The target is UPF0237 protein DEQ85_05000 from Bacillota.

Target sequence: MKAIVTIVGKDQVGIIANVCSQLAACNINILEISQKIMDGFFTMMLVTDLSGCKQPLDEVSELLKTCAEGKTLSIRIQREDMFDAMYKL

Starting nanobody, numbered sequentially along the chain: QVQLQESGGGLVQAGGSLRLSCAASGITISRYTLAWYRQTPGKQRERIAIILRSGLALYVDSVKGRFTISRDDAKNTMYLQMNSLIPEDTAVYYCNLSSYRSDYTEKFWGRGTQVTVSS

Predicted starting complex, target first:
């Protein structure tokens, strides 16, 4: 099972490291990383594997949001299969 | 009415131990992510330990291996066991309850308890 982590905002020292550390603590493997900078903001997308994760997605989402506390950042996690199911006919 | 009451702080010699408690009333902690924060004068409040509803606990590097966060949902209380204390651990310690709902976060804070570690 895969999920997409999206990080949008101003670059801050240690943000990527903090997010990756929390994903690792939940036993979530990072499969792909992409990053783009637009108009002084960056967007990062992580394709992740949740097959070893024992925490429910809402707990993972809560944990990731703590990385953005007090910062100009938005961090989301969304299941990839929910996106595929929404667009299948 | 929600109240969080910390206890167990005080003065301790370097190398010593303390156990902080945070008792909740007017709210059931089992639905919340629990955390301990600390603050030294002139610095921003720092989260040092967090424990999820599932029981997964995470720590900042400076306290990992020395501090243990725990929750006792039956007693509506959370704890911070602090071992091998060093003077750099001197701070006001706050307990925190958090719950996320869509884009809205519910947070409750204790009043703080002073921990002073002398050399």
């Amino acid at each position: 099972m895969k999920a997409i982590v999206t990080i949008v905002g101003k670059d801050q020292v240690g943000i990527i490291a903090n997010v990756c550390s929390q994903l690792a603590a939940c036993n979530i493997n990072i499969l792909e990383i992409s990053q783009k900078i637009m108009d002084g903001f960056f967007t990062m997308m992580l394709v992740t594997d949740l097959s070893g994760c024992k925490q429910p997605l809402d707990e993972v989402s809560e944990l990731l949001k703590t990385c953005a506390e007090g910062k100009t950042l938005s961090i989301r996690i969304q299941r990839e299969d929910m996106f595929d199911a929404m667009y299948k006919l | 009415q929600v109240q969080l009451q910390e206890s167990g702080g005080g003065l301790v010699q370097a190398g010593g131990s303390l156990r902080l408690s945070c008792a909740a009333s007017g709210i059931t902690i089992s639905r919340y992510t629990l955390a301990w924060y600390r603050q030294t004068p002139g610095k921003q409040r720092e989260r040092i330990a967090i424990i999820l509803r599932s029981g997964l606990a995470l720590y900042v590097d400076s306290v990992k291996g020395r501090f243990t966060i725990s929750r006792d949902d039956a007693k509506n209380t959370m704890y911070l066991q602090m071992n091998s204390l060093i003077p750099e651990d001197t701070a006001v310690y706050y307990c925190n309850l958090s719950s996320y709902r869509s884009d809205y976060t519910e947070k409750f804070w204790g009043r703080g308890t002073q921990v002073t570690v002398s050399s």

All structures and outcomes here are computed, and none has been measured experimentally.

## Round 1

With T33M in CDR1 and Y100H in CDR3, computed binding goes up. Met33 packs against target Glu62, replacing threonine's hydrogen bond. His100 keeps tyrosine's packing on target Glu62 and Lys65 and adds hydrogen bonds to Glu69 and, through its backbone, Glu62. Binder Ser99 also gains a hydrogen bond to Glu62, while Ser102 loses its backbone bond to Lys65. The changes share the credit and together form the new parent sequence.

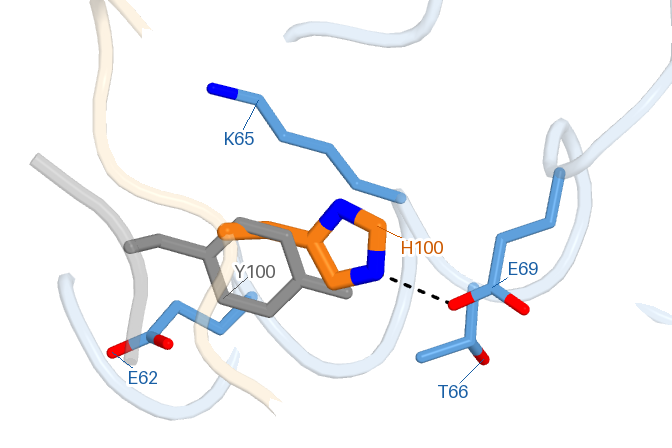
Y100H beside target Glu62, Lys65, Thr66 and Glu69, with the old side chain gray, the new one orange and target residues blue. Here and below, any dashes link polar atoms that lie close in one sampled model; the text counts only contacts that most of the models share.

## Round 2

The predicted effect of R53M and L58A in CDR2, with S99D in CDR3, is negative. Met53 gives up arginine's salt bridges to target Asp58 and Glu62, and the smaller Ala58 leaves Ala25. Asp99 loses serine's bond to Glu62, plausibly through charge repulsion. The pose shifts, costing binder Ser54 and Leu56 their contacts.

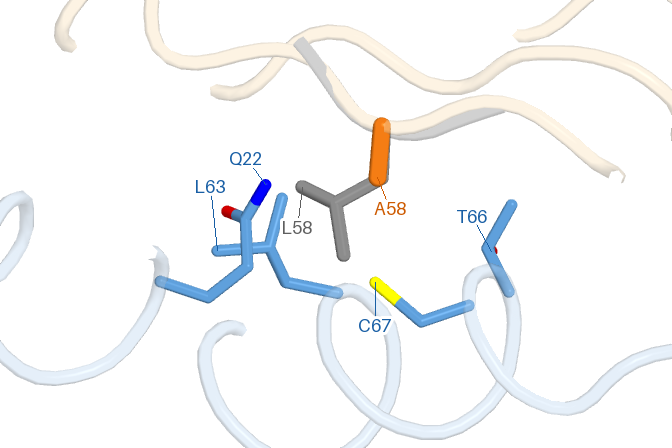
L58A near target Gln22, Leu63, Thr66 and Cys67, with the old binder overlaid on the new pose.

## Round 3

S54K, in CDR2, is expected to reduce affinity. The backbone hydrogen bond to target Glu59 survives, but the side-chain bond disappears, and lysine forms no salt bridge in return. A short hydroxyl group seems to suit this spot better than a long, positively charged chain.

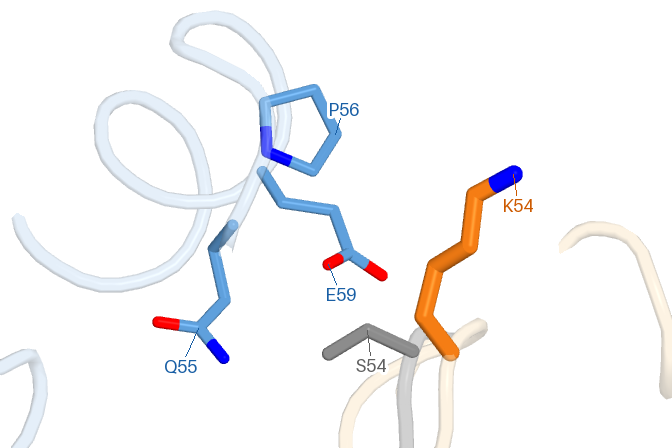
S54K near target Gln55, Pro56 and Glu59.

## Round 4

Computed binding goes down with L34V, L56R and H100Y, one in each CDR. The nanobody adopts a different pose: Arg56 lies on target Leu63, away from leucine's site on Cys26 and Gln55, and Tyr100 moves toward Asp58 and Ser61. Binder position 34 has no stable contact in either design, and the cause of the move is not isolated.

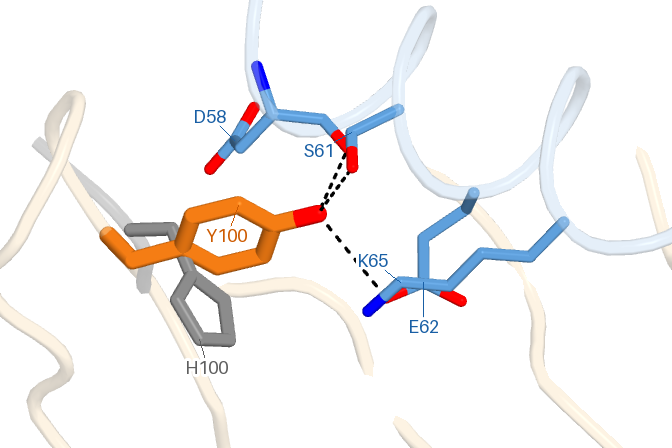
H100Y with target Asp58, Ser61, Glu62 and Lys65, the old binder superimposed on the new pose.

## Round 5

M33T and H100Y, together with Y104D in CDR3, have a negative predicted effect. Thr33 trades packing on target Glu62 for a hydrogen bond. Tyr100 still bonds to Glu69, but its backbone bond switches from Glu62 to Lys65, and binder Ser99 lets go of Glu62. Position 104 makes no lasting contact. The result is consistent with round 1, which this largely reverses.

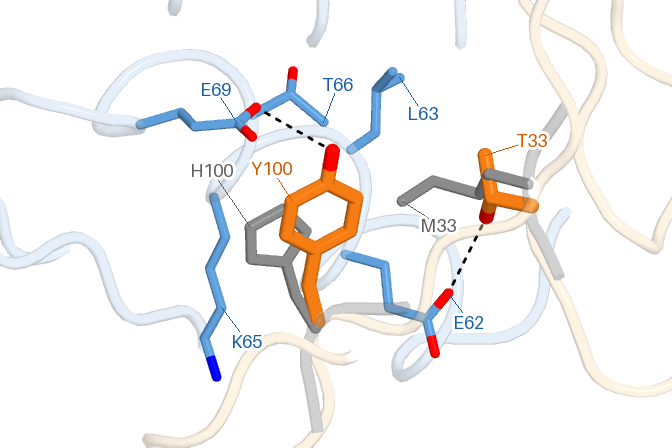
H100Y and M33T with target Glu62, Leu63, Lys65, Thr66 and Glu69.

## Round 6

L58I is expected to enhance affinity. Isoleucine rests on target Ala25 and Leu63, just as leucine does, so the contacts alone do not explain the gain. Its branching nearer the backbone may fit this hydrophobic helical patch better. Ile58 joins the parent sequence.

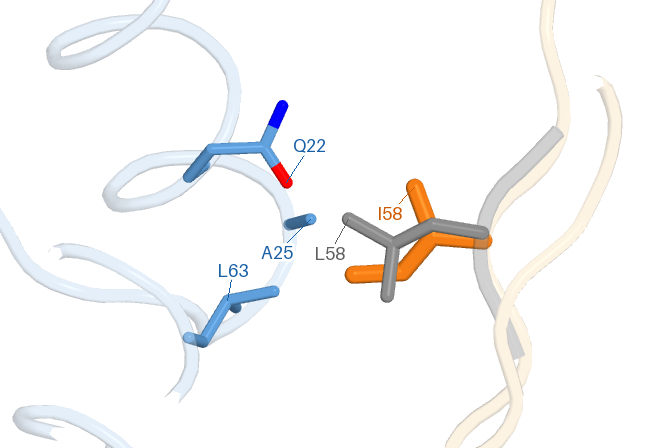
L58I beside target Gln22, Ala25 and Leu63.

## Round 7

With L52E in CDR2 and R101A in CDR3, computed binding goes down sharply, and no reliable pose emerges. In the parent, Leu52 packs against target Glu59 and Leu63, while Arg101 only grazes Glu62. A carboxylate between an acidic and a hydrophobic neighbor is a likely problem, though the changes are not tested separately.

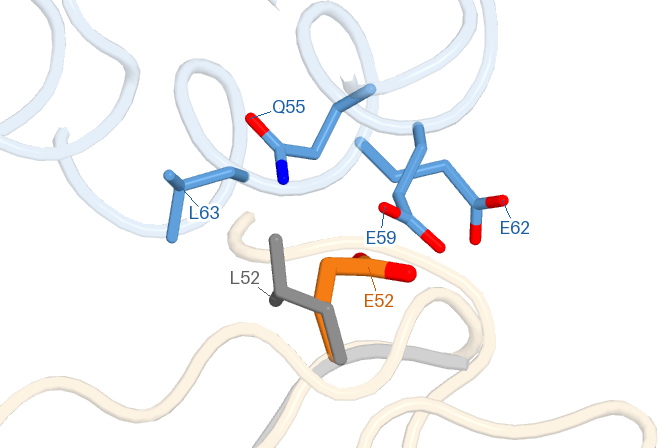
L52E laid onto the parent's pose near target Gln55, Glu59, Glu62 and Leu63.

## Round 8

The predicted effect of M33F and R53E is strongly negative, leaving the binder's placement uncertain. The parent's Arg53 forms salt bridges with target Asp58 and Glu62, which glutamate would probably repel. A rigid phenylalanine may also fit poorly where flexible Met33 lies against Glu62.

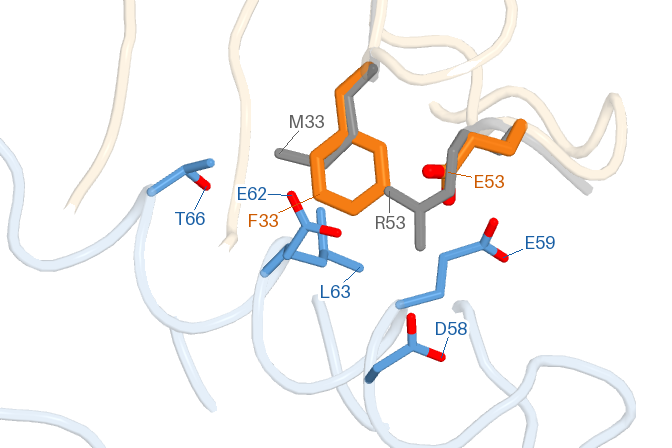
R53E and M33F placed on the parent's pose near target Asp58, Glu59, Glu62, Leu63 and Thr66.

## Round 9

H100Y with R101S leaves computed binding about level. Tyr100 retains histidine's hydrogen bonds to target Glu62 and Glu69 and packs on Glu62, Lys65 and Thr66. Ser101 drops a marginal contact with Glu62, and binder Ser99 loses its bond there. Either ring appears workable at position 100 in this setting, and the parent sequence stays.

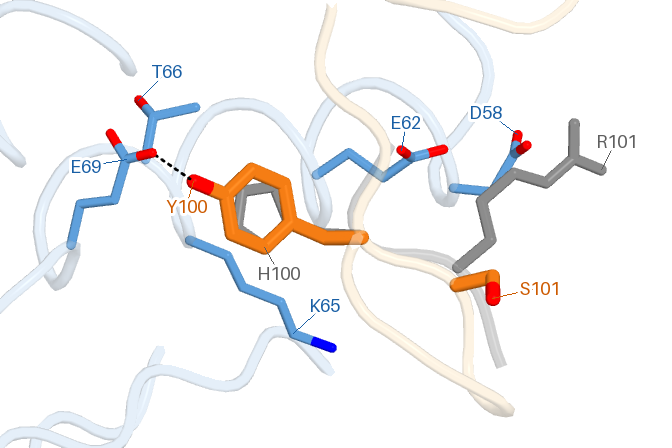
H100Y and R101S with target Asp58, Glu62, Lys65, Thr66 and Glu69.

## Round 10

M33S and I58L are expected to reduce affinity greatly. Ser33 scarcely reaches target Glu62, where methionine packs, and binder Ser99 loses its bond to the same residue. Leu58 still covers target Ala25 and Leu63, but it undoes the gain of round 6. The shortened side chain at position 33 probably adds to that loss.

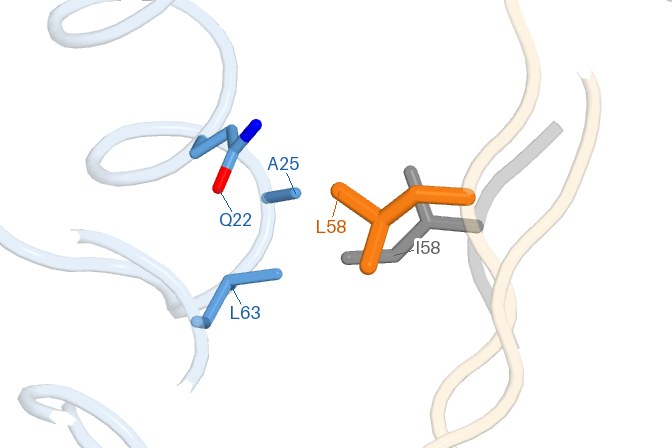
I58L next to target Gln22, Ala25 and Leu63.

## Round 11

Computed binding goes down steeply with L56M and S99N. In a different pose, Met56 sits on target Leu63 instead of Cys26 and Gln55. Asn99 only brushes target Asp58, with serine's bond to Glu62 gone. As in round 4, replacing Leu56 accompanies a new pose, hinting that it helps position the nanobody.

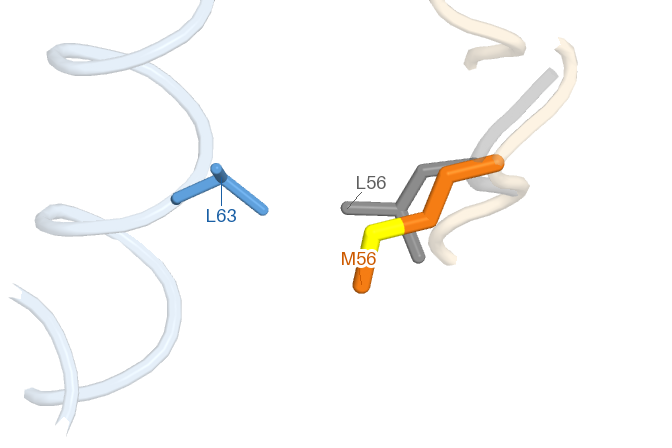
L56M and target Leu63, with the old binder overlaid on the new pose.

## Round 12

I50T and I58L, both in CDR2, have a negative predicted effect. Position 50 lies just within reach of target Leu63 with either side chain, and Leu58 keeps the same partners as isoleucine. Binder Ser99 loses its bond to Glu62, while Arg53 gains a salt bridge to Glu59. Reversing round 6 could account for the decline, so threonine's role is unclear.

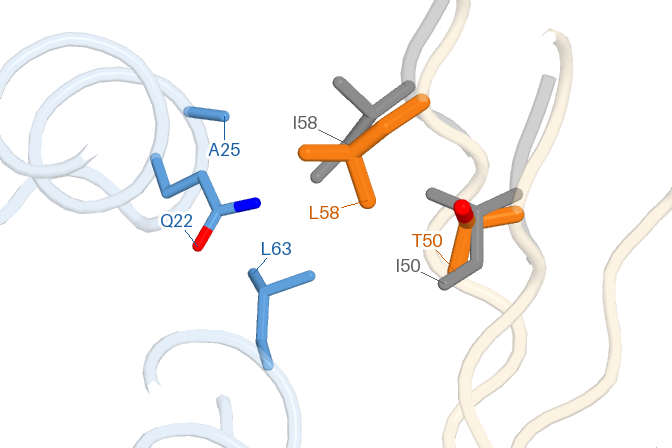
I58L and I50T near target Gln22, Ala25 and Leu63.

## Round 13

R53M alone has a roughly neutral predicted effect. Arginine's salt bridges to target Asp58 and Glu62 vanish, along with its backbone bond to Glu59. Methionine still packs on Glu59, and binder Met33 gains contact with Thr66. The salt bridges may be worth little because water competes for surface charges. The parent sequence keeps Arg53.

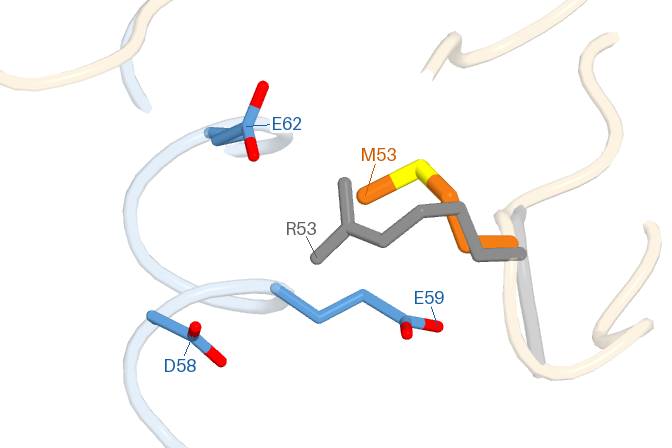
R53M with target Asp58, Glu59 and Glu62.

## Round 14

S98V and T105Y, both in CDR3, are expected to enhance affinity. Neither original residue contacts the target consistently, and both replacements lightly touch Glu69. Such faint contact explains little, although the larger side chains might support the binder's loop. Both enter the parent sequence.

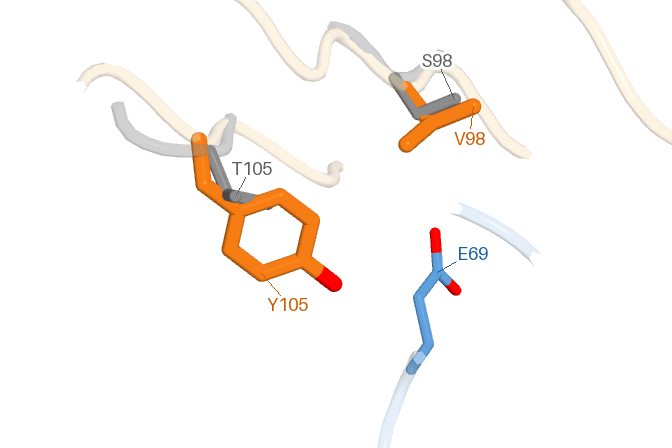
T105Y and S98V near target Glu69.

## Round 15

With S54A and Y105F, computed binding goes down. Ala54 loses serine's hydrogen bonding to target Glu59. Phe105 packs more extensively than tyrosine, on target Lys65, Thr66 and Glu69, but binder His100 loses its Thr66 contact and its bond to Glu69. Given round 3, the missing Ser54 hydroxyl is a plausible contributor.

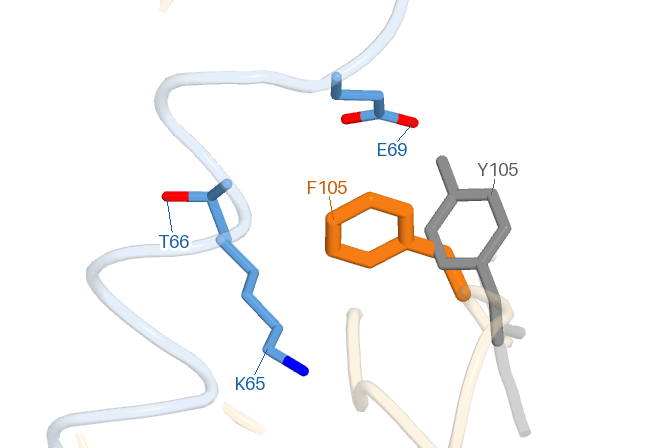
Y105F beside target Lys65, Thr66 and Glu69.

## Round 16

The predicted effect of T28S in CDR1, R53M, and K107A in CDR3 is positive. Position 28 stays off the interface. Met53 packs on target Glu59 in place of arginine's polar contacts, and Ala107 gives up lysine's salt bridge to Glu69. Elsewhere, binder Arg101 gains a backbone bond to Glu62 and Asp103 a salt bridge to Lys65, suggesting that CDR3 settles differently. No single change can be credited, and all three pass into the parent sequence.

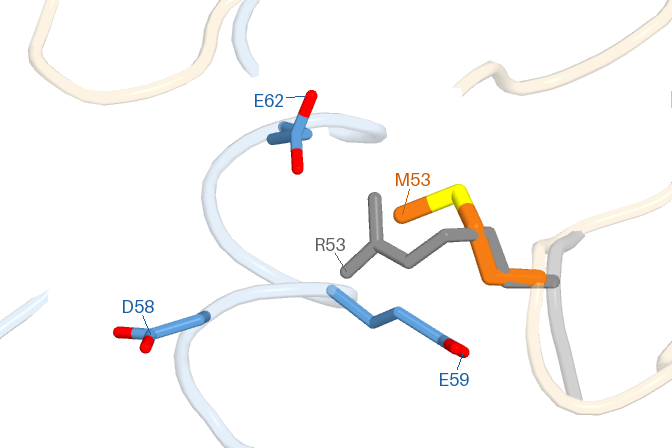
R53M near target Asp58, Glu59 and Glu62.

## Round 17

S54N, V98N and R101W are expected to reduce affinity substantially, and the complex has no dependable pose. They remove the serine bonded to target Glu59, the valine near Glu69, and an arginine that now forms a salt bridge with Glu62. Any of these losses, or tryptophan's bulk, could be responsible.

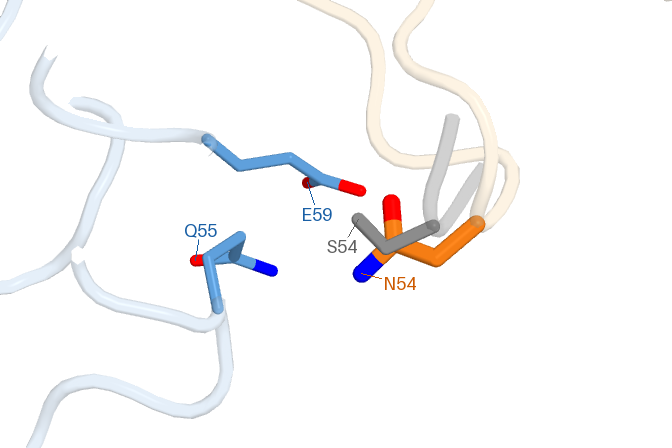
S54N laid onto the parent's pose beside target Gln55 and Glu59.

## Round 18

Computed binding goes down markedly with S99G and R101N. Gly99 lacks the hydroxyl that bonds to target Glu62, and Asn101 loses arginine's salt bridge and backbone bond there. Between them, binder His100 loses its backbone bond to Glu62 and its packing on Lys65 and Thr66. This stretch of CDR3 seems to work as a unit.

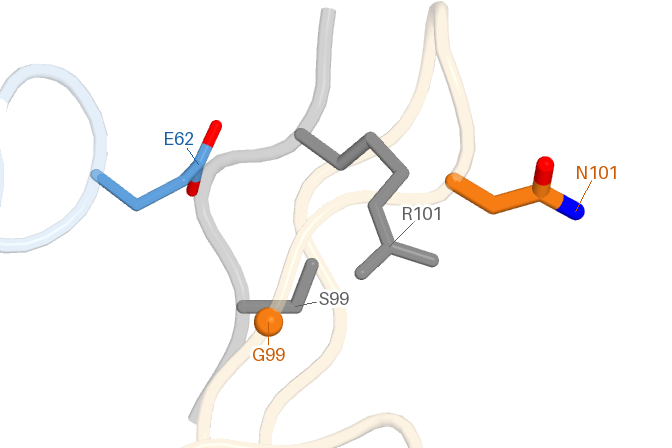
S99G and R101N with target Glu62.

## Round 19

M33N, I50F and R101A have a strongly negative predicted effect, with no trustworthy placement of the binder. In the parent, Met33 spans target Glu62, Leu63 and Thr66, Ile50 packs on Leu63, and Arg101 pairs with Glu62. Asparagine offers less nonpolar surface, phenylalanine may crowd Leu63, and alanine removes the charge, but their effects cannot be separated.

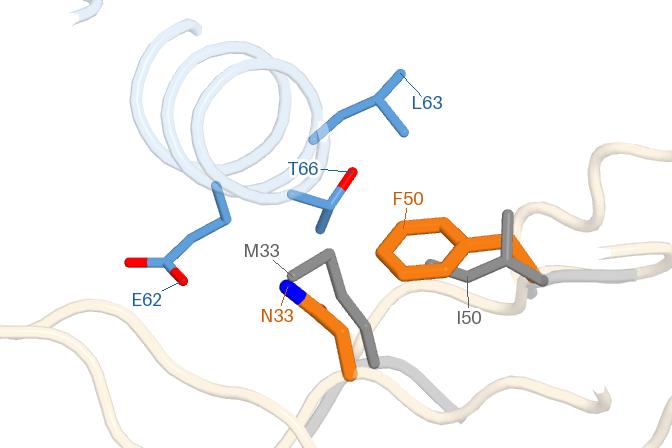
M33N and I50F near target Glu62, Leu63 and Thr66.

## What the predictions favor

The best design comes from round 16 and carries T28S, T33M, R53M, L58I, S98V, Y100H, T105Y and K107A. Its interface is confidently modelled, and its computed binding is far above the starting nanobody's.

Final sequence: QVQLQESGGGLVQAGGSLRLSCAASGISISRYMLAWYRQTPGKQRERIAIILMSGLAIYVDSVKGRFTISRDDAKNTMYLQMNSLIPEDTAVYYCNLVSHRSDYYEAFWGRGTQVTVSS

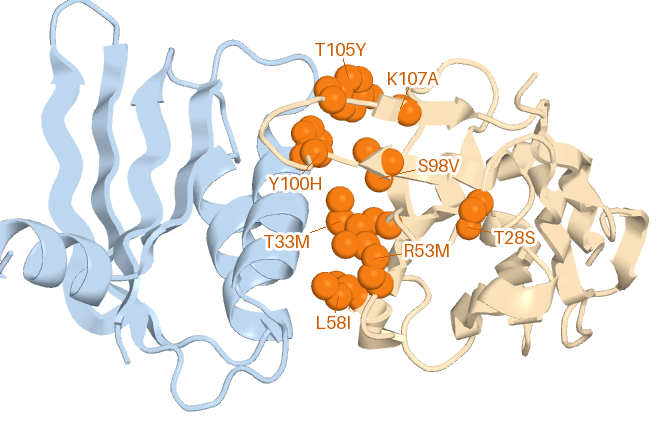
The whole final complex, with the target pale blue, the binder pale orange and side chains that differ from the start as orange spheres.

The predictions favor aliphatic side chains around target Leu63: binder Met33, Ile50, Leu52 and Ile58, with Leu56 alongside on Cys26 and Gln55. Isoleucine over leucine at position 58 is the only gain traced to a single change.

The target's acidic residues favor well-placed hydrogen-bond donors: Ser54 for Glu59, Ser99 and Arg101 for Glu62, and a ring such as His100 for Glu69. Binder Tyr105 packs on Glu69, Asp103 pairs with Lys65, and framework Arg47 bonds to Thr66. Positive charge is not automatically useful, since methionine serves about as well as arginine at position 53 and lysine is disfavored at 54.

The predictions argue against acidic residues at binder positions 52, 53 and 99, small polar residues at 33, and replacing Ser54 or Leu56. Apart from S54K, these warnings come from combined changes and are therefore less certain.